# Reshaping a minibinder against a bacterial EIIA protein

The starting design is a helical minibinder of 91 residues. It lays its second helix across the target, the ascorbate-specific PTS system EIIA component, with its first and third helices on either side.

Target sequence: MGKLKEMLTKDTIALNQSAKDWEEAVKVGSKLLVNVGVVKESYIDAIIECTHENGPYYVMAPGLAMPHARPEAGVIKTGFSLITLDKPVEFGHEGNDPVDTLITLAAEDNESHMEAIQEVVMLFSDEEAFETIRNAEDIQEVLDLLNEGGFK

Starting design: HLSPTVKSMIKYLKELVKELEESKEFDEKVFKKIALAAAGIKLIQVYLYSDDPEKYKKYRNYQKELTKVRKKGEKEELIKFVKRVIDYVES

Co-folded model of the target and the binder:
């Protein structure tokens, strides 16, 4: 609850982005974290490499992906980015494709990683919250949602 | 053995199972919450607890099984599936 609210800002949220495939979508979301000093460029490469090797395991629910890699791949500090896509993208996941929402996770240690995943689960388990994010046209709509604190 | 975070997620999952048991039929809204909570637990296991060289393949098979349960749309199959997930994590 608190980490998403603190770490998602106008600099780490980008709505209605364009991406032609899953690799471009991952880059769009991950570059937000590079731009604010949360991860190195190598972190983006690590996510993409792991996806090629192991498939789209981080596509967690219909329409929702949580790209992430190991901290040693380039995490500087714990953070999130959130993007939505103007056109959903196929990741190759049998049950959850296509994806229109990506929340990129960088966690500096194991406890931060577990807490971050729990917060993502609680936010997107709220169907109204997910629809608000998916349909948002203004970043402030997402920020207002996160400040309401109703995701438990 | 389990972290407080994972224990909290398991508690949430158990509450969802109870909600599903009390409904008359397959509830897609409850299914989505269960699917997401279970996915979170499995991603933690892949990231933190496993040096199994086949961990990603096993997780992909788990995802395929969950997709089949959803397509069936039968609440008893979902309950059975989720109880197996809980038992595995707690054992």
């Amino acid at each position: 609850m608190g980490k998403l609210k603190e770490m998602l800002t106008k600099d780490t949220i980008a709505l209605n982005q364009s991406a032609k495939d899953w690799e471009e979508a991952v880059k769009v979301g991950s570059k937000l974290l590079v731009n604010v000093g949360v991860v190195k460029e190598s972190y983006i490469d690590a996510i993409i490499e792991c996806t090629h090797e192991n498939g789209p395991y981080y596509v967690m629910a219909p329409g929702l992906a949580m790209p992430h890699a190991r901290p040693e791949a380039g995490v500087i500090k714990t953070g999130f980015s959130l993007i939505t896509l103007d056109k959903p993208v196929e990741f190759g996941h049998e049950g959850n494709d296509p994806v229109d929402t990506l929340i990129t996770l960088a966690a500096e240690d194991n406890e931060s990683h577990m807490e971050a995943i729990q917060e993502v689960v609680m936010l997107f388990s709220d169907e109204e919250a997910f629809e608000t994010i998916r349909n948002a046209e203004d970043i402030q709509e997402v920020l207002d949602l996160l400040n309401e604190g109703g995701f438990k | 053995h389990l972290s407080p975070t994972v224990k909290s997620m398991i508690k949430y999952l158990k509450e969802l199972v109870k909600e599903l048991e009390e409904s008359k039929e397959f509830d897609e809204k409850v299914f989505k919450k269960i699917a997401l909570a279970a996915a979170g637990i499995k991603l933690i296991q892949v990231y933190l607890y496993s040096d199994d060289p086949e961990k990603y393949k096993k997780y992909r098979n788990y995802q395929k099984e969950l997709t089949k349960v959803r397509k069936k749309g039968e609440k008893e199959e979902l309950i059975k599936f989720v109880k197996r997930v809980i038992d595995y994590v707690e054992s």

On helix 2, binder L36, L43 and I44 cover a largely nonpolar surface that includes target M60, I117 and V121. Helix 1 lies against target M114, Q118 and M122, while helix 3 reaches target Y57, H93 and G95. All structures and outcomes here are computed, not measured.

Each variant is compared with the parent sequence, meaning the best design so far. Mutations always refer to the binder.

## The rim and the central helix

T67V leaves predicted binding flat against the parent sequence. On helix 3, threonine rests against target G95, whereas valine only grazes it, and binder K33 also loses touch with target S125. The threonine hydroxyl appears dispensable, but removing it gains nothing.

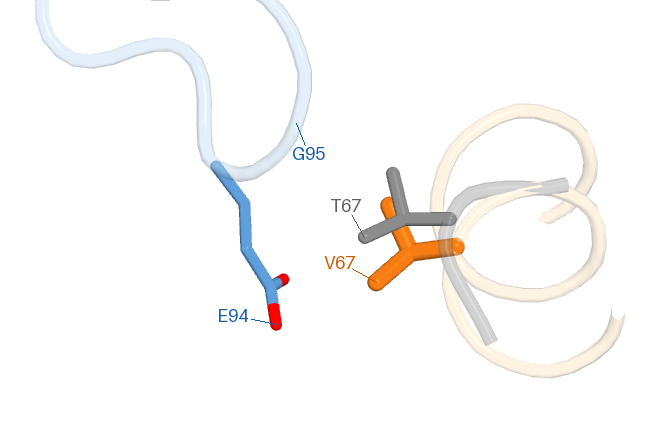
T67V beside target E94 and G95, with the old side chain in gray, the new one in orange and target residues in blue. Each close-up shows one of several predicted models, with close polar atoms joined by dashes; the description keeps to bonds found in a majority of the models.

K29E/L48F yields a binder predicted to grip the target less firmly. On helix 2, phenylalanine extends the leucine's contact with target N110 to H113 and M114, while glutamate loses the lysine's faint contact with target E127. Repulsion between the glutamates could contribute, although the paired mutations cannot be judged separately.

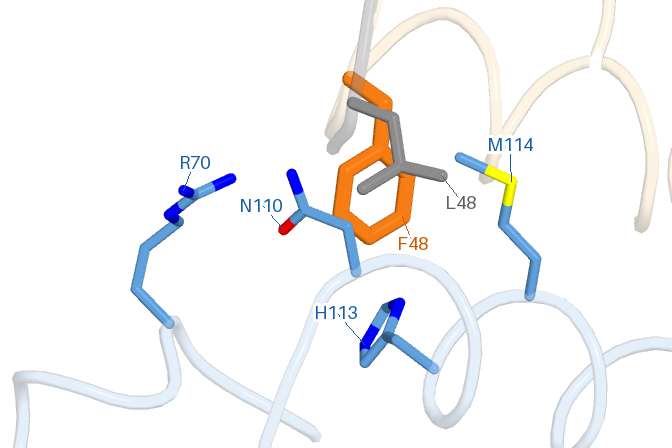
L48F with target R70, N110, H113 and M114.

Next to the parent sequence, M9Y/L48M is expected to bind worse. On helix 1, tyrosine keeps the contact with target Q118 and adds V121, while M48 touches target N110 as leucine did. Binder Y12 gains a hydrogen bond to target S125, and binder S3 leaves target M114. These contacts do not clearly explain the decline.

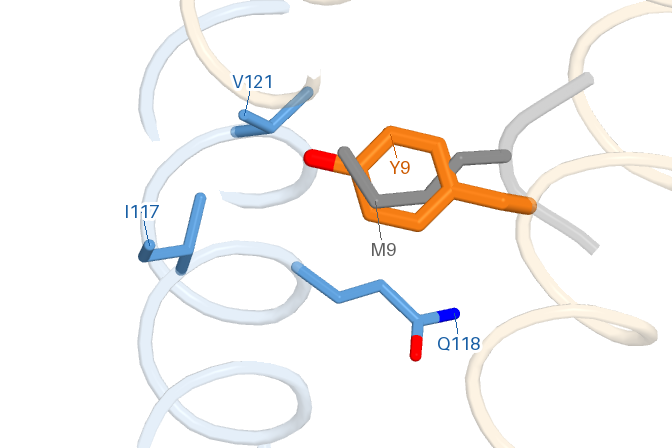
M9Y with target I117, Q118 and V121.

With L36F/G40L, predicted binding falls sharply, and the variant cannot be placed reliably on the target. In the parent sequence, L36 nestles among target M60, V121, F124 and S125, and G40 skims target M60, I117 and V121. Enlarging both probably overfills a close fit, though either could be responsible.

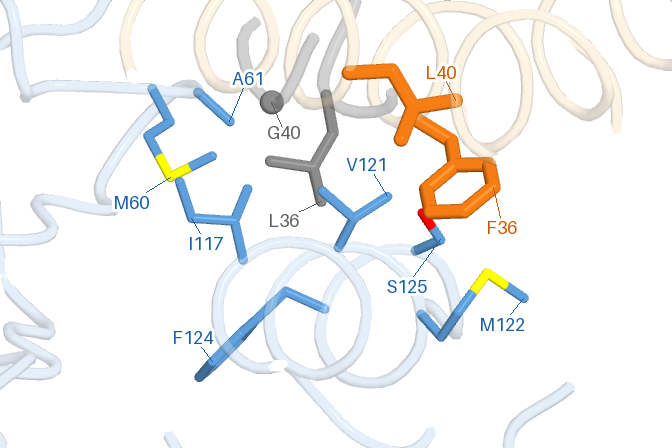
L36F/G40L laid onto the earlier design's pose, with target M60, I117, V121, F124 and S125.

## Around target Y57

Q45M/K83R produces a binder predicted to hold the target more firmly, and it becomes the parent sequence. Neither position 45 on helix 2 nor position 83 on helix 4 makes lasting contact with the target, before or after.

Elsewhere, binder M9 reaches target V121, binder T67 reaches target H93, and binder K42 hydrogen-bonds to the backbone of target Y57. Binder Y56 and Y59 lose their contacts with that tyrosine, and Y56 also leaves target N54. The benefit may come indirectly, from how the helices settle, and cannot be assigned to either mutation.

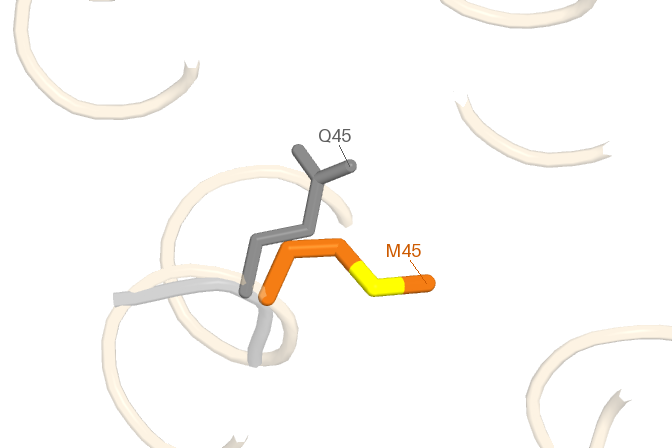
Q45M, with no target residue close enough to be drawn.

Against this new parent sequence, K42L is expected to bind better, and it too is carried forward. Leucine gives up the lysine's hydrogen bond to target Y57 and forms no persistent target contact itself. However, binder L43 now meets target Y58, V46 meets target Y57, and Y56 hydrogen-bonds to target N54, while M9 slips off target V121. Leucine may help its neighbors seat against the target's tyrosines, which would make the lost hydrogen bond affordable.

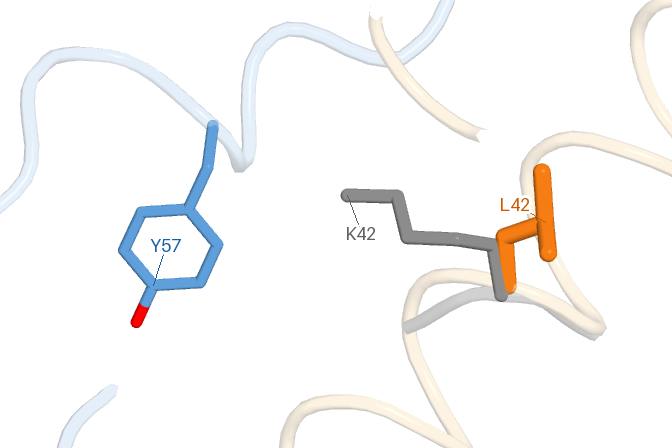
K42L near target Y57.

## The polar edges

S8N/K29R leaves modelled binding about level with the parent sequence. R29 turns a faint contact with target E127 into a salt bridge, but on helix 1, N8 loses the serine's hydrogen bond to target Q118. The changes may cancel, or both may matter little.

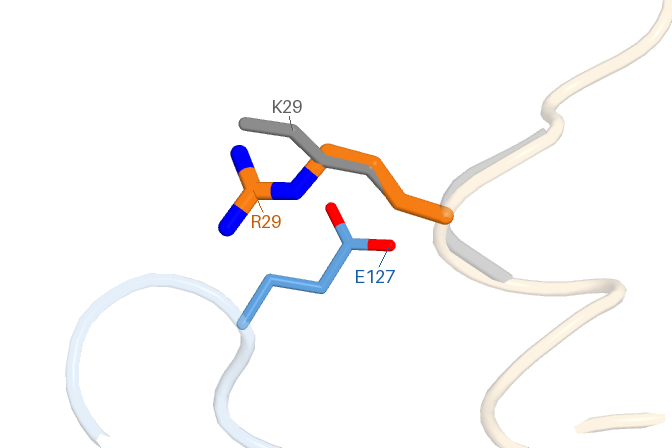
K29R with target E127.

K33Q gives a binder predicted to grip just as firmly. Glutamine keeps the lysine's contact with target S125 and adds a hydrogen bond to its backbone. At an edge like this, a new bond may merely replace one to water.

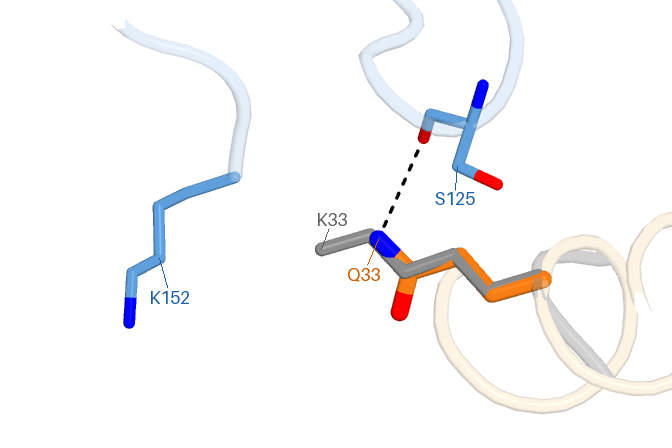
K33Q with target S125 and K152.

Beside the parent sequence, S3N/T67D is expected to bind about equally well. N3, in the opening loop, stays against target M114 and adds a hydrogen bond to target E111. D67 hydrogen-bonds to target H93 but leaves G95. Among other shifts, binder Q63 loses its bond to the backbone of target Y57, so the gains come with losses.

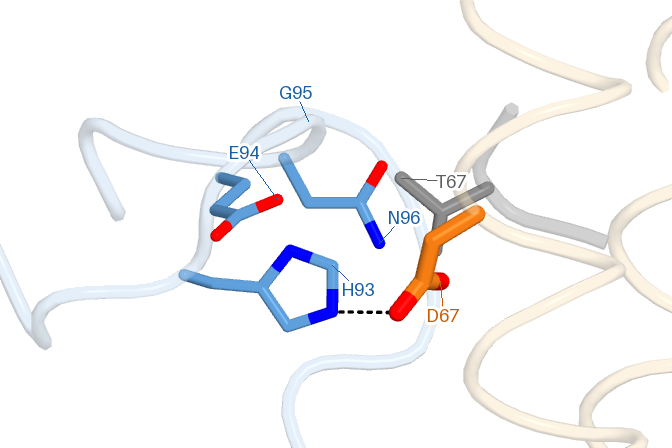
T67D with target H93, E94, G95 and N96.

## The pocket near target H113

For Y47F, predicted binding is essentially unchanged. Like tyrosine, this helix 2 phenylalanine lies against target R70, N110 and H113 and bonds to that arginine through its own backbone. It also touches target P71. The tyrosine hydroxyl seems to contribute little.

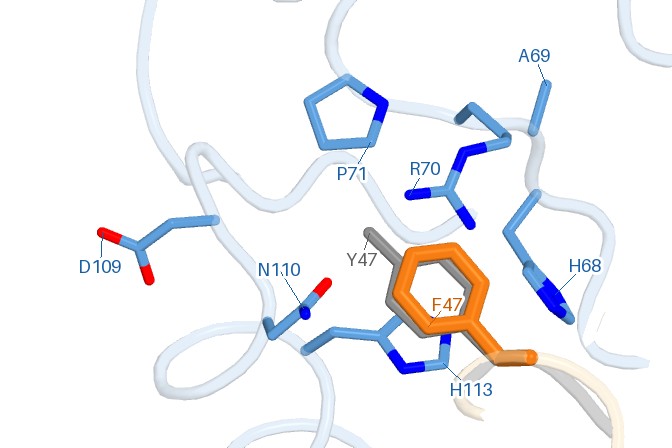
Y47F with target R70, P71, N110 and H113.

Y47D/R60V yields a binder whose modelled grip matches that of the parent sequence. Aspartate trades the ring's contacts with target R70 and N110 for hydrogen bonds to target Y57, H68 and H113. On helix 3, valine gives up the arginine's bond to the backbone of target N54 and its contact with target Y57. The pocket apparently accepts polar bonding in place of an aromatic ring, at least in this pairing.

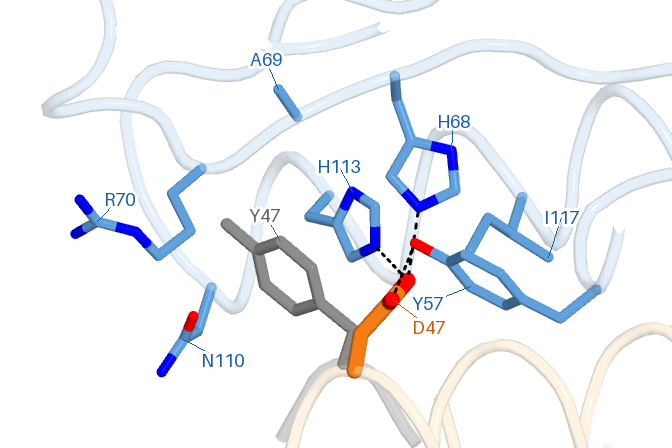
Y47D with target Y57, H68, R70 and H113.

Compared with the parent sequence, Y47W/R70K is predicted to bind about as well. Tryptophan retains the tyrosine's contacts and spreads to target P71 and D109. Binder K70, on helix 3, keeps the arginine's hydrogen bond to target N96 but loses target P62 and G95. Any benefit from the larger ring may be offset there.

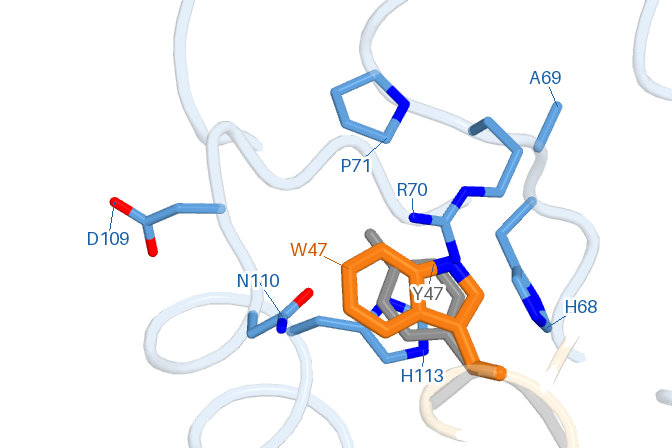
Y47W with target R70, P71, D109, N110 and H113.

## Along target M114 and the flanks

S3E/K29H brings no clear change in expected binding. E3 rests against target M114 as serine did, while H29 makes closer contact with target E127 and hydrogen-bonds to it. As with arginine at position 29, engaging this glutamate brings no net gain for the pair.

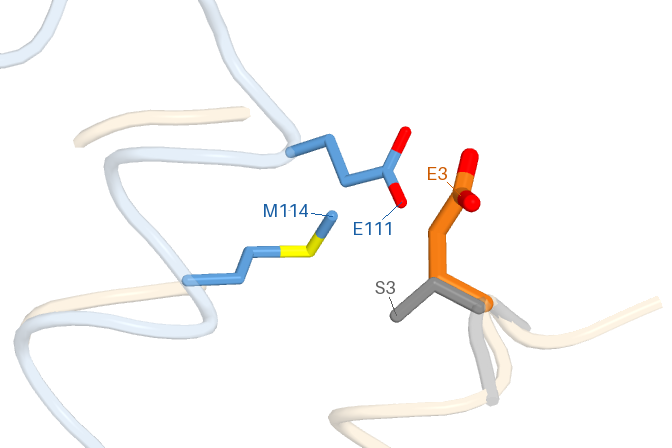
S3E with target E111 and M114.

T5V/L48Y gives a binder predicted to hold on as firmly as the parent sequence. On helix 1, valine loses the threonine's hydrogen bond to target E111 but still touches target M114, E115 and Q118. Y48 meets target N110 and M114, as leucine does. A ring is tolerated here, so bulk alone is an unlikely explanation for the earlier declines involving position 48.

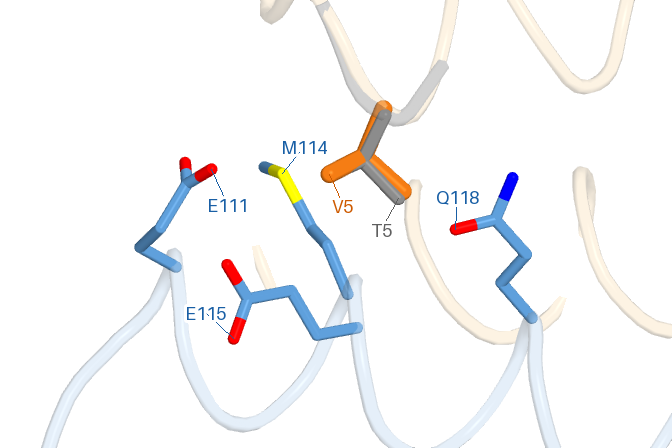
T5V with target E111, M114, E115 and Q118.

Next to the parent sequence, R60E is expected to bind equally well. Glutamate drops the arginine's contacts with target N54 and Y57, and binder Y56 loses its bond to N54, while binder L43 gains target M66. Together with the valine variant, this suggests that binder R60 is not essential.

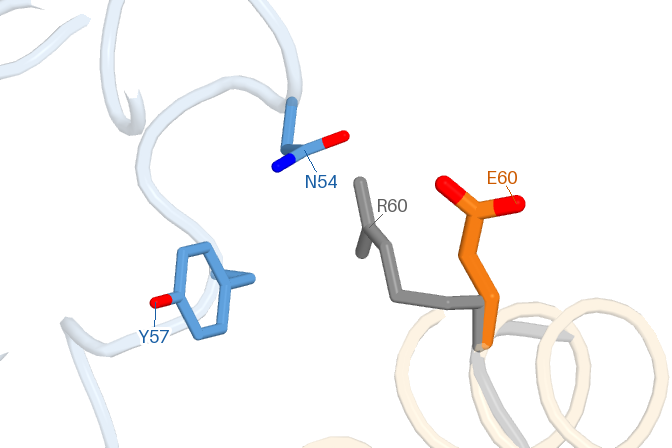
R60E with target N54 and Y57.

With A37G/I44Q, predicted binding again holds steady. On helix 2, glycine brushes target V121 just as alanine did. Glutamine stays against target M114 and loses I117, but hydrogen-bonds to target H113 and the backbones of N110 and M114. Those bonds may pay for placing a polar group where isoleucine sat.

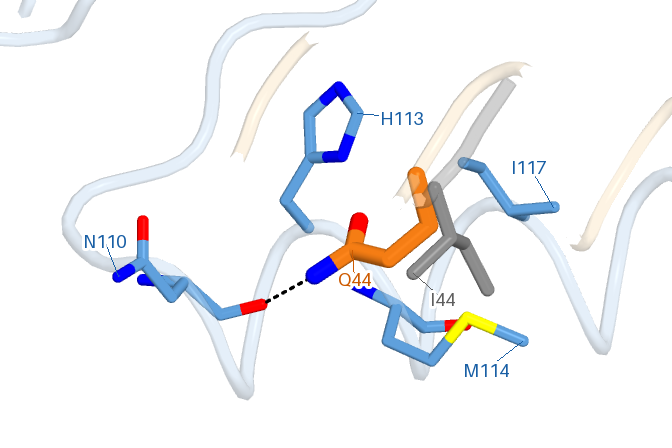
I44Q with target N110, H113, M114 and I117.

## What this target wants from a binder

The best design overall carries K42L/Q45M/K83R. It is predicted to bind far better than the starting design, with a confidently modelled interface.

Final design: HLSPTVKSMIKYLKELVKELEESKEFDEKVFKKIALAAAGILLIMVYLYSDDPEKYKKYRNYQKELTKVRKKGEKEELIKFVRRVIDYVES

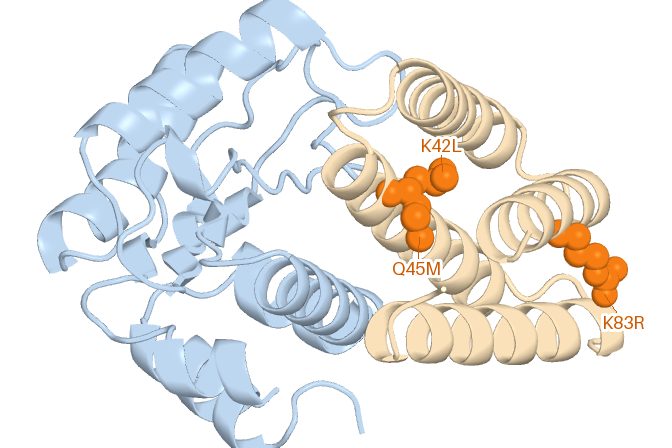
The final complex, with the target in pale blue, the binder in pale orange and side chains that differ from the start as orange spheres.

The predictions favor a snug, mostly nonpolar helix 2. Binder L36, A39, L43 and I44 cover the surface around target M60, I117 and V121, with tiny G40 among them and V46 against target Y57. They also favor leucine at binder position 42 and the M45/R83 pair, although none of these touches the target consistently.

Binder position 47 accepts aromatic rings or a hydrogen-bonding aspartate, 44 accepts a well-bonded glutamine, and 48 accepts leucine or tyrosine, with several of these tested only in pairs. On the flanks, binder T5 and S8 bond to target E111 and Q118, M9 and Y12 add packing, and helix 3 supplies mainly polar contacts to the target's loops. Variants that add hydrogen bonds or a salt bridge at these edges bring no predicted gain.

Above all, the predictions argue against enlarging binder positions 36 and 40 together. They also disfavor the combinations K29E/L48F and M9Y/L48M, even though each reaches new target residues.